User: The target is the bacterial citrate lyase gamma chain: MKPKHKAQAGTFESSDIMVLIEPINDGEENSIELSSNVDKHFSQQIKNAINQVLEAYDISGVHLIAKDKGALTPTIKARVETAVKRSLDMQKGTLQ

The starting antibody Fv, numbered sequentially along each chain, is: VH: QVQLQESGPGLVKPSQTLSLTCSFSGFSESVSKMDAGWIRQPSGKGLEWLAYIYRSGSTDYNPSLKSRLTISKDTSKNQVSLKITSVTAADTAVYFCARATRRPFDYWGQGTLVTVSS VL: DIQMTQSTSSLSASVGDRVTITCRASQRIDHQIAWYQQKPGKAVKLLIYYNFLLRSGVPSRFSGSGSGTDYTLTISSLQQEDFATYFCQQMYSPHITFGQGTKLEIK

Structure prediction before any mutation:
Amino acid sequence: MKPKHKAQAGTFESSDIMVLIEPINDGEENSIELSSNVDKHFSQQIKNAINQVLEAYDISGVHLIAKDKGALTPTIKARVETAVKRSLDMQKGTLQ
Amino acid sequence: QVQLQESGPGLVKPSQTLSLTCSFSGFSESVSKMDAGWIRQPSGKGLEWLAYIYRSGSTDYNPSLKSRLTISKDTSKNQVSLKITSVTAADTAVYFCARATRRPFDYWGQGTLVTVSS
Amino acid sequence: DIQMTQSTSSLSASVGDRVTITCRASQRIDHQIAWYQQKPGKAVKLLIYYNFLLRSGVPSRFSGSGSGTDYTLTISSLQQEDFATYFCQQMYSPHITFGQGTKLEIK
Repeated sequence: MKPKHKAQAGTFESSDIMVLIEPINDGEENSIELSSNVDKHFSQQIKNAINQVLEAYDISGVHLIAKDKGALTPTIKARVETAVKRSLDMQKGTLQ
Repeated sequence: QVQLQESGPGLVKPSQTLSLTCSFSGFSESVSKMDAGWIRQPSGKGLEWLAYIYRSGSTDYNPSLKSRLTISKDTSKNQVSLKITSVTAADTAVYFCARATRRPFDYWGQGTLVTVSS
Repeated sequence: DIQMTQSTSSLSASVGDRVTITCRASQRIDHQIAWYQQKPGKAVKLLIYYNFLLRSGVPSRFSGSGSGTDYTLTISSLQQEDFATYFCQQMYSPHITFGQGTKLEIK
């Protein structure tokens, strides 16, 4: 699946992650731009969690931008999943 | 070590076509895997984006100048080029080429001055 | 097209000061902003992209903030080498536009 438009999820609050997602040109590989206060080892773990969600939805042609404020893995996956669903117009809506 | 170098005529007469070339060196990837753009700056003024070429070969142009602009790649020479037709004194500026990934320009040349004068 | 406005054309500050430079978009751009530094005789440098990503090799005293239409570049402790002109650029539309620039003068 390929994102239809830009989308975002999450916040800049402590223990959260802000996630932006945008479609990119056909034939380009997925890419992740991450800003986090953790060391490089834990940054790769965050990228791995992000990639697990992208793989689970069979997402291609995406650039994902994230700012981590100490989010736990379940929060990271939830925010990425929400951004992915919004970008595909698979949104249930937060209300109604 | 990585470098973008603009090359141009310096002086162009009104109504002529301005041709600019940007050479990429020191990068680990060919221009075929990069986006690129051209930006100009008239003396004492701000930056004006002109054209963008995607790694796919697709292009976007500044709408106010679109009919006069052509951006292209030459992957065999590792170059990106810009043509501006029907130049006037308003086209006098320093011209920059730049590499992009997804619209932010992460490497710029030092610029080349082009003067349009009769 | 999305207009980018830097209402302040120049600022004066001293080494060690905290400096803020503002940029306003004519519509929401949702963090899709880049900041550049231009010095005379030097190549333009990318500092910040997507509002909150610091380019590799840029000192951590530089940061971006803001949301919606209003964005700010902050230099937390001004250094002598930070004398330059700073431009914002929206990344939201393929029709790229820049702010007019803010010249930072060091006293």

Advisor: Every structure and binding outcome here is a computed prediction, not a measurement.

User: Say we engineer light-chain Q32Y into the binder. Gain, loss, or no real change in binding?

Advisor: A large predicted gain. In CDR-L1, Gln32 rests against target Lys6. Tyr32 keeps that contact and also reaches target Glu22, lying against it and forming a hydrogen bond. A ring tipped with a hydroxyl seems well suited to spanning these two charged residues. This design becomes the baseline.

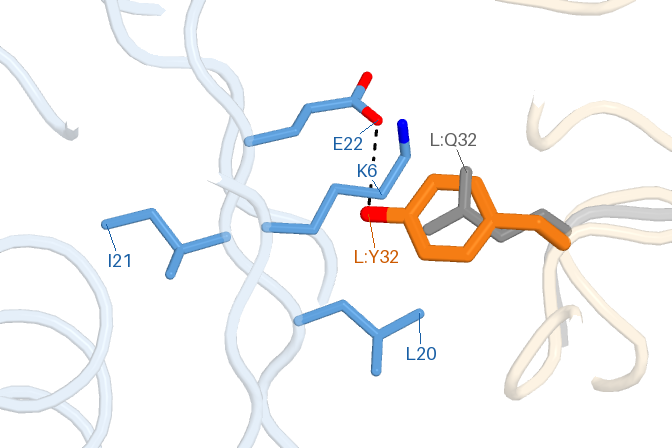
Light-chain Q32Y beside target Lys6 and Glu22, with the old side chain gray, the new one orange and target residues blue. Each close-up shows one of several predicted models, with close polar atoms joined by dashes; the description keeps to bonds found in a majority of the models.

User: Is heavy-chain S56G with light-chain F52Y deleterious to binding?

Advisor: Yes, it is predicted to be strongly deleterious. Light-chain Phe52, in CDR-L2, nestles among target Phe12, Met18, Leu20, Ile65 and Lys67, whereas Tyr52 keeps only Phe12. This largely hydrophobic patch may not accommodate a hydroxyl. The heavy-chain edit also removes a faint contact with target Asn25, so neither edit can take sole blame. The baseline stays.

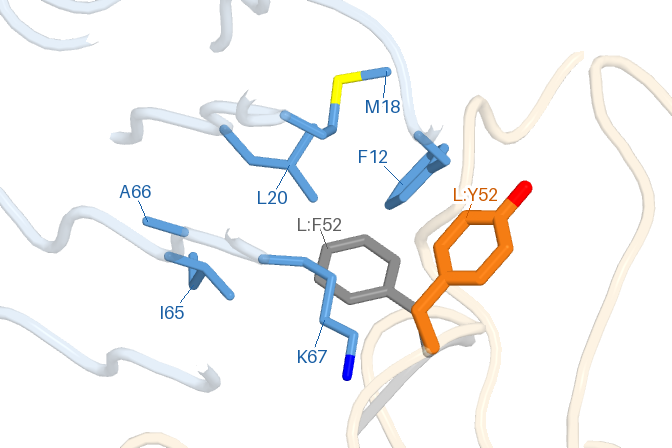
Light-chain F52Y among target Phe12, Met18, Leu20, Ile65 and Lys67.

User: In the computational model, do heavy-chain R55H and R102F tighten or loosen the complex?

Advisor: They loosen it greatly in the model and are dropped. In CDR-H3, Arg102 forms a salt bridge with target Glu28, hydrogen-bonds to Ser31 and touches Ile24 and His63. Heavy-chain Arg55 only grazes that glutamate. Phenylalanine cannot supply those polar bonds, a plausible cost, but the variant cannot be placed reliably.

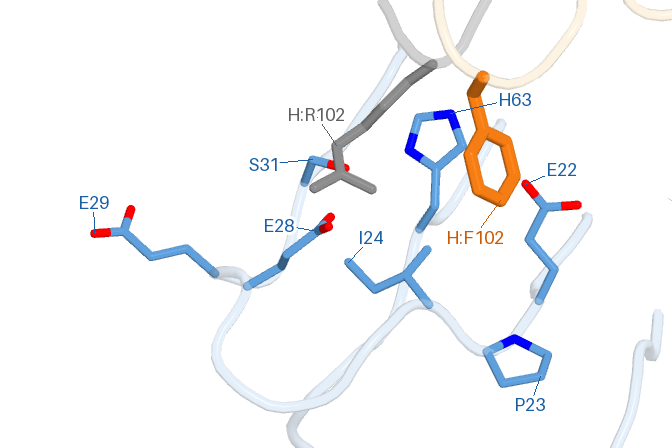
Heavy-chain R102F, laid onto the baseline pose, near target Ile24, Glu28, Ser31 and His63.

User: Is light-chain Y92E something I'd regret ordering, binding-wise?

Advisor: Probably; predicted binding gets worse, so Tyr92 stays in CDR-L3. Both residues make a backbone hydrogen bond to target Lys6, but glutamate trades the ring's packing for a salt bridge. Covering the lysine's hydrocarbon stem with a ring may matter more than pairing with its charge.

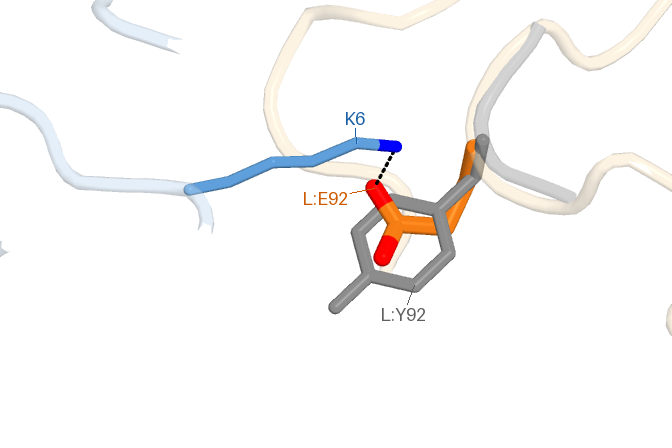
Light-chain Y92E beside target Lys6.

User: How would you characterise the impact of light-chain Y32W and F52V on the bound state?

Advisor: The modelled bound state is destabilised, and the baseline stands. Trp32 keeps the tyrosine's contacts, including the hydrogen bond, and adds target Leu20. The smaller Val52 retains target Phe12 and Lys67 but loses Met18, Leu20 and Ile65. An underfilled patch is the likelier cause, though this step does not separate the edits.

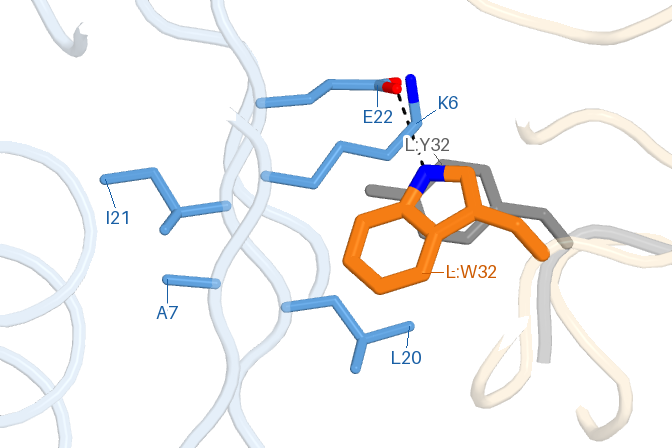
Light-chain Y32W near target Lys6, Leu20 and Glu22.

User: Say we introduce light-chain Y32L and F52M. Gain, loss, or no real change?

Advisor: A large predicted loss, so neither is kept. No dependable binding geometry emerges, leaving the new contacts unknown. Both edits remove aromatic rings, and leucine's side chain cannot hydrogen-bond to target Glu22, which suggests that hydrophobicity alone is insufficient.

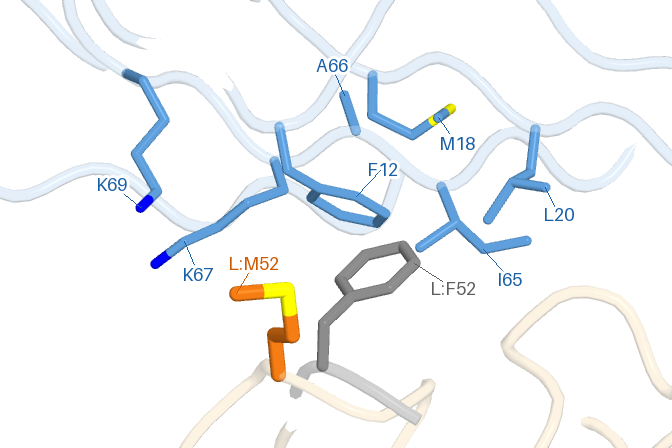
Light-chain F52M among target Phe12, Met18, Leu20, Ile65 and Lys67.

User: Is light-chain Y32K deleterious to binding?

Advisor: Yes, severely so in the prediction, and Tyr32 stays. Lysine might pair with target Glu22, but it gives up the ring and could repel target Lys6. That remains an inference, because the variant's placement is uncertain.

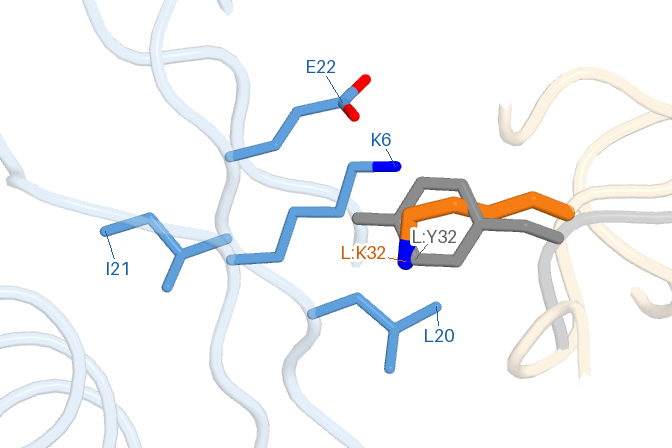
Light-chain Y32K near target Lys6 and Glu22.

User: Do light-chain D30S and F52Y tighten or loosen the modelled complex?

Advisor: They loosen the modelled complex considerably and are discarded. Asp30 skims target Gln8, while Ser30 meets target Leu95. Tyr52 loses target Met18, Leu20 and Ile65, and heavy-chain Asp35 ends up near the like charge of target Glu28. Tyrosine again appears to fit the patch poorly, now with a different companion edit.

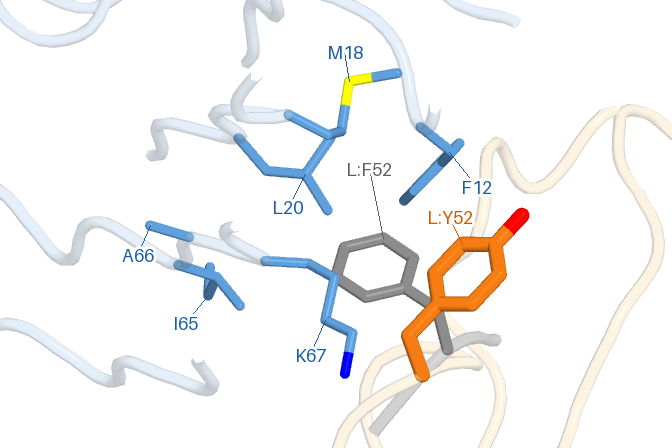
Light-chain F52Y with target Phe12, Met18, Leu20, Ile65 and Lys67.

User: Would I regret ordering heavy-chain G57D with light-chain Y92L?

Advisor: Probably; computed binding gets worse, so the baseline holds. Heavy-chain position 57 has no lasting target contact either way. Light-chain Leu92 still touches target Lys6 but loses the backbone hydrogen bond, and light-chain Tyr32 no longer lies against target Glu22. Either loss could contribute.

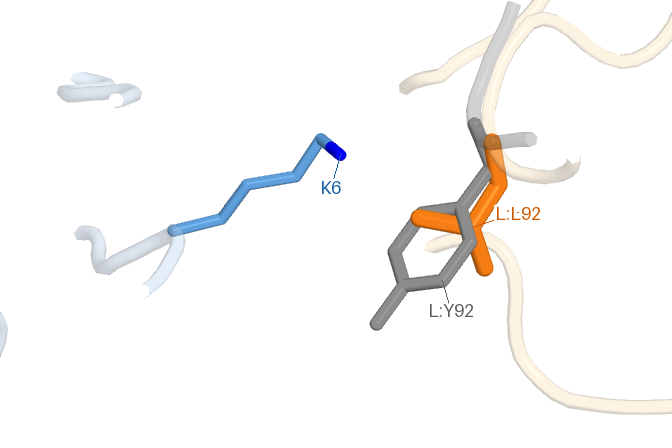
Light-chain Y92L beside target Lys6.

User: How do heavy-chain R103H and light-chain H31Y affect the bound state?

Advisor: The predicted bound state is stabilised, and both edits join the baseline. Light-chain His31, in CDR-L1, contacts target Phe12 and Leu20; the larger Tyr31 adds Gln8 and Met18. Its neighbour Tyr32 now meets target Leu20 too. Meanwhile, heavy-chain His103 gives up the arginine's salt bridge with target Glu33 and makes no stable replacement. Broader hydrophobic coverage plausibly outweighs that loss, though neither edit is tested alone.

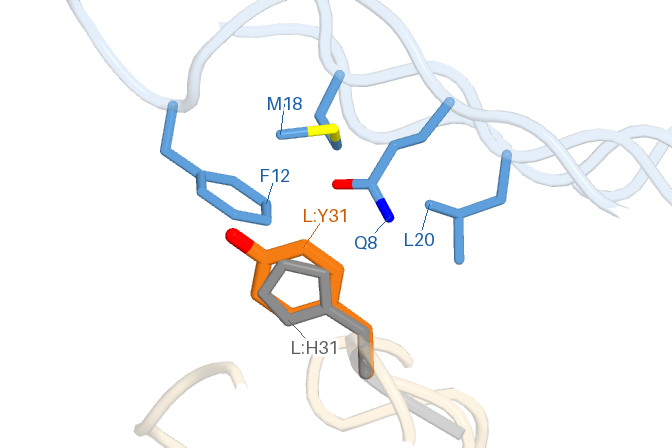
Light-chain H31Y near target Gln8, Phe12, Met18 and Leu20.

User: Say we make light-chain Y31F. Gain, loss, or no real change?

Advisor: No real change is predicted, so Tyr31 stays. Phe31 loses target Gln8 but still covers Phe12, Met18 and Leu20. The ring seems to do most of the work, with the hydroxyl dispensable.

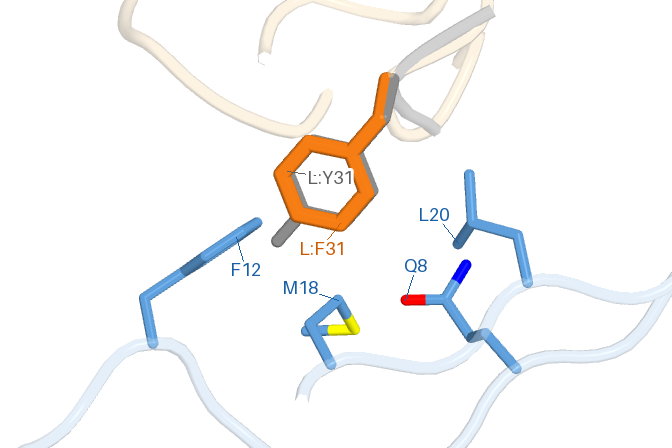
Light-chain Y31F near target Gln8, Phe12, Met18 and Leu20.

User: Is light-chain Y92G deleterious to binding?

Advisor: Yes, it is predicted to be deleterious, and the baseline is unchanged. Gly92 preserves the backbone hydrogen bond to target Lys6 but has no side chain to lay against it. The tyrosine's packing therefore appears to contribute beyond that bond, although glycine may also make the loop floppier.

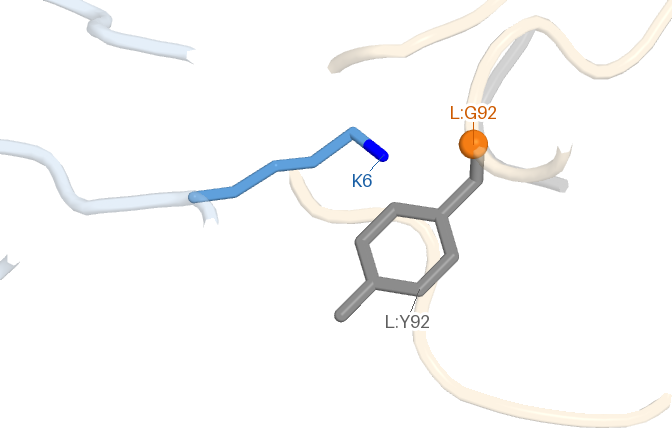
Light-chain Y92G beside target Lys6.

User: In the model, do light-chain Y31N and L53I tighten or loosen the complex?

Advisor: They loosen the modelled complex sharply, and both are dropped. Asn31 hydrogen-bonds to target Gln8 but abandons Phe12, Met18 and Leu20. In CDR-L2, Ile53 keeps target Ile65 while losing the leucine's contacts with Glu33 and Ser35. The new polar bond apparently cannot repay the packing lost across the two positions.

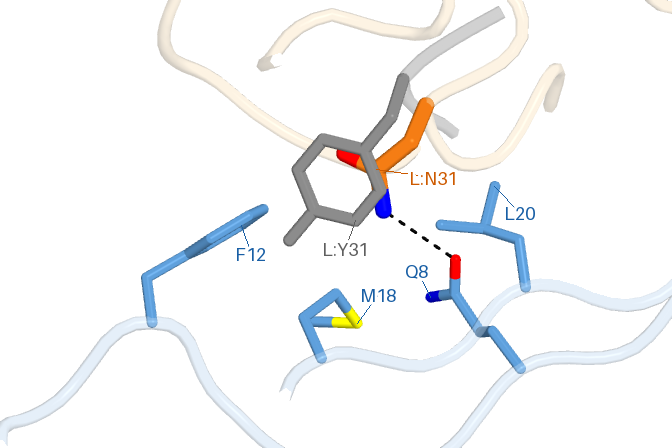
Light-chain Y31N near target Gln8, Phe12, Met18 and Leu20.

User: Is heavy-chain R55K something I'd regret ordering?

Advisor: Not really; predicted binding is about the same, and the baseline keeps Arg55. This CDR-H2 arginine leans on target Glu28, which lysine only brushes. Either a positive charge suffices beside this acidic loop, or the contact contributes little.

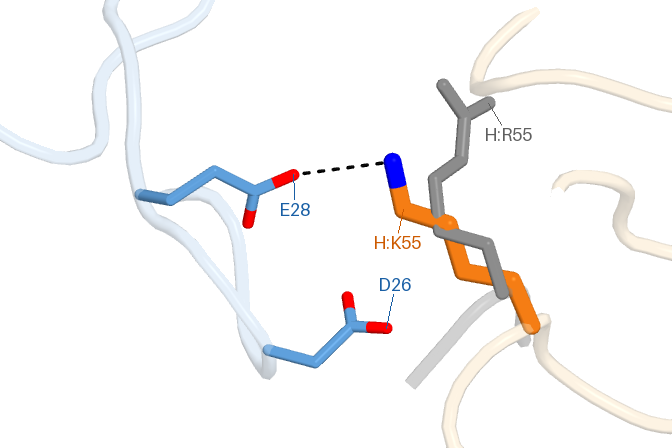
Heavy-chain R55K near target Asp26 and Glu28.

User: How would you characterise the impact of light-chain D30L and F52Y on the bound state?

Advisor: The computed bound state is strongly destabilised, so neither is kept. Asp30 only skims target Gln8 and Leu20, while Phe52 fills the hydrophobic patch; the variant's geometry is too uncertain to assign contacts. Three different pairings containing F52Y now fare much worse, pointing to the added hydroxyl without isolating it.

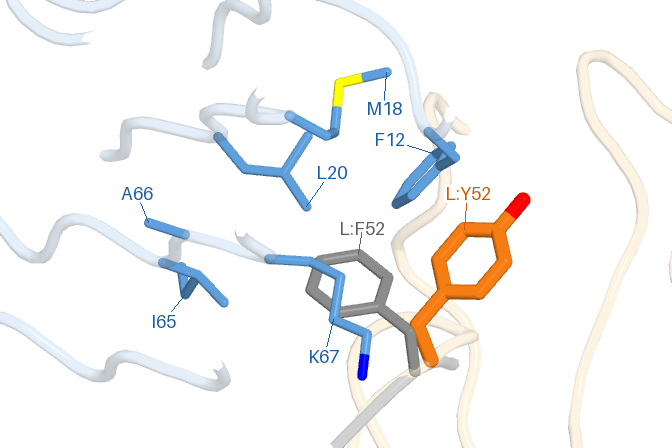
Light-chain F52Y near target Phe12, Met18, Leu20, Ile65 and Lys67.

User: Say we engineer in heavy-chain P104Y and light-chain Y92W. Gain, loss, or no real change?

Advisor: A predicted gain, and both enter the baseline. Light-chain Trp92 keeps the backbone hydrogen bond and packing with target Lys6, perhaps covering it more broadly. In CDR-H3, Tyr104 grazes target Glu33, where proline has no lasting contact. Heavy-chain Arg55 gains target Gly27, but some packing elsewhere on target Leu20, Ile24 and His63 is lost. The contacts do not clearly explain the gain or assign it to either edit.

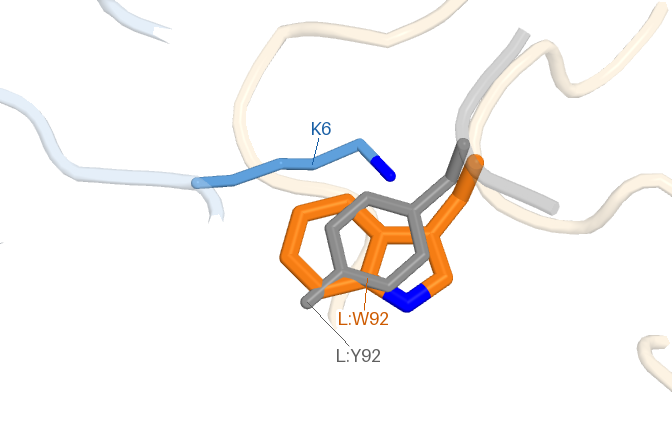
Light-chain Y92W beside target Lys6.

User: Is heavy-chain Y104L with light-chain Y50P deleterious to binding?

Advisor: Yes, the predicted penalty is large, and the baseline stands. Light-chain Tyr50 hydrogen-bonds to target Glu22 and touches Leu20 and Ile65; Pro50 keeps only Ile65. Heavy-chain Leu104 loses the faint contact with target Glu33. The binder also shifts, breaking the hydrogen bonds from light-chain Tyr32 to target Glu22 and light-chain Tyr49 to target Glu33. Proline may distort CDR-L2, though either edit could contribute.

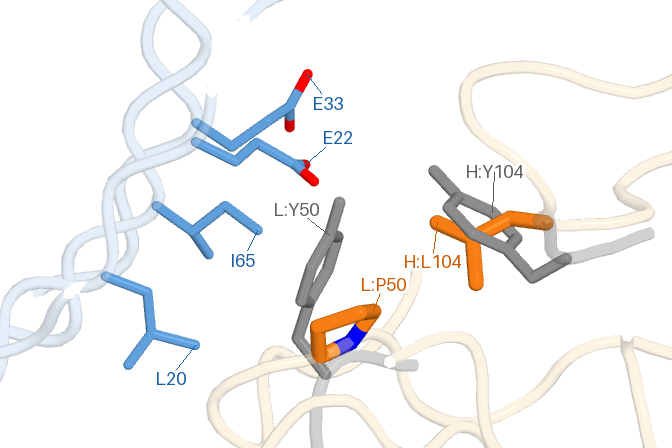
Light-chain Y50P and heavy-chain Y104L with target Leu20, Glu22, Glu33 and Ile65.

User: Which design is best overall, and what does this target want from a binder?

Advisor: The best carries light-chain H31Y, Q32Y and Y92W with heavy-chain R103H and P104Y, and is predicted to bind far better than the start: VH: QVQLQESGPGLVKPSQTLSLTCSFSGFSESVSKMDAGWIRQPSGKGLEWLAYIYRSGSTDYNPSLKSRLTISKDTSKNQVSLKITSVTAADTAVYFCARATRHYFDYWGQGTLVTVSS VL: DIQMTQSTSSLSASVGDRVTITCRASQRIDYYIAWYQQKPGKAVKLLIYYNFLLRSGVPSRFSGSGSGTDYTLTISSLQQEDFATYFCQQMWSPHITFGQGTKLEIK

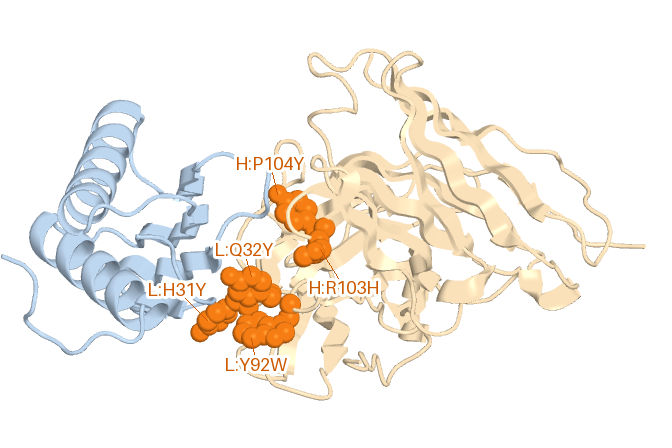
The whole final complex, target pale blue and binder pale orange, with side chains that differ from the start as orange spheres.

The predictions favor light-chain aromatics spread over the target's strands. Phe52, with tyrosine or phenylalanine at 31, covers target Phe12, Met18 and Leu20. Light-chain Tyr32 and Tyr50 combine packing with hydrogen bonds to target Glu22, while light-chain Tyr49 and Leu53 engage target Glu33. Light-chain position 92 suits a large ring against target Lys6, and heavy-chain Arg102 supplies hydrogen bonds to target Ser31 and His63.

On the light chain, the predictions disfavor lysine at 32 and glutamate or glycine at 92. Paired edits also caution against a hydroxyl or a non-aromatic side chain at 52, asparagine at 31, proline at 50, and replacing heavy-chain Arg102 with phenylalanine.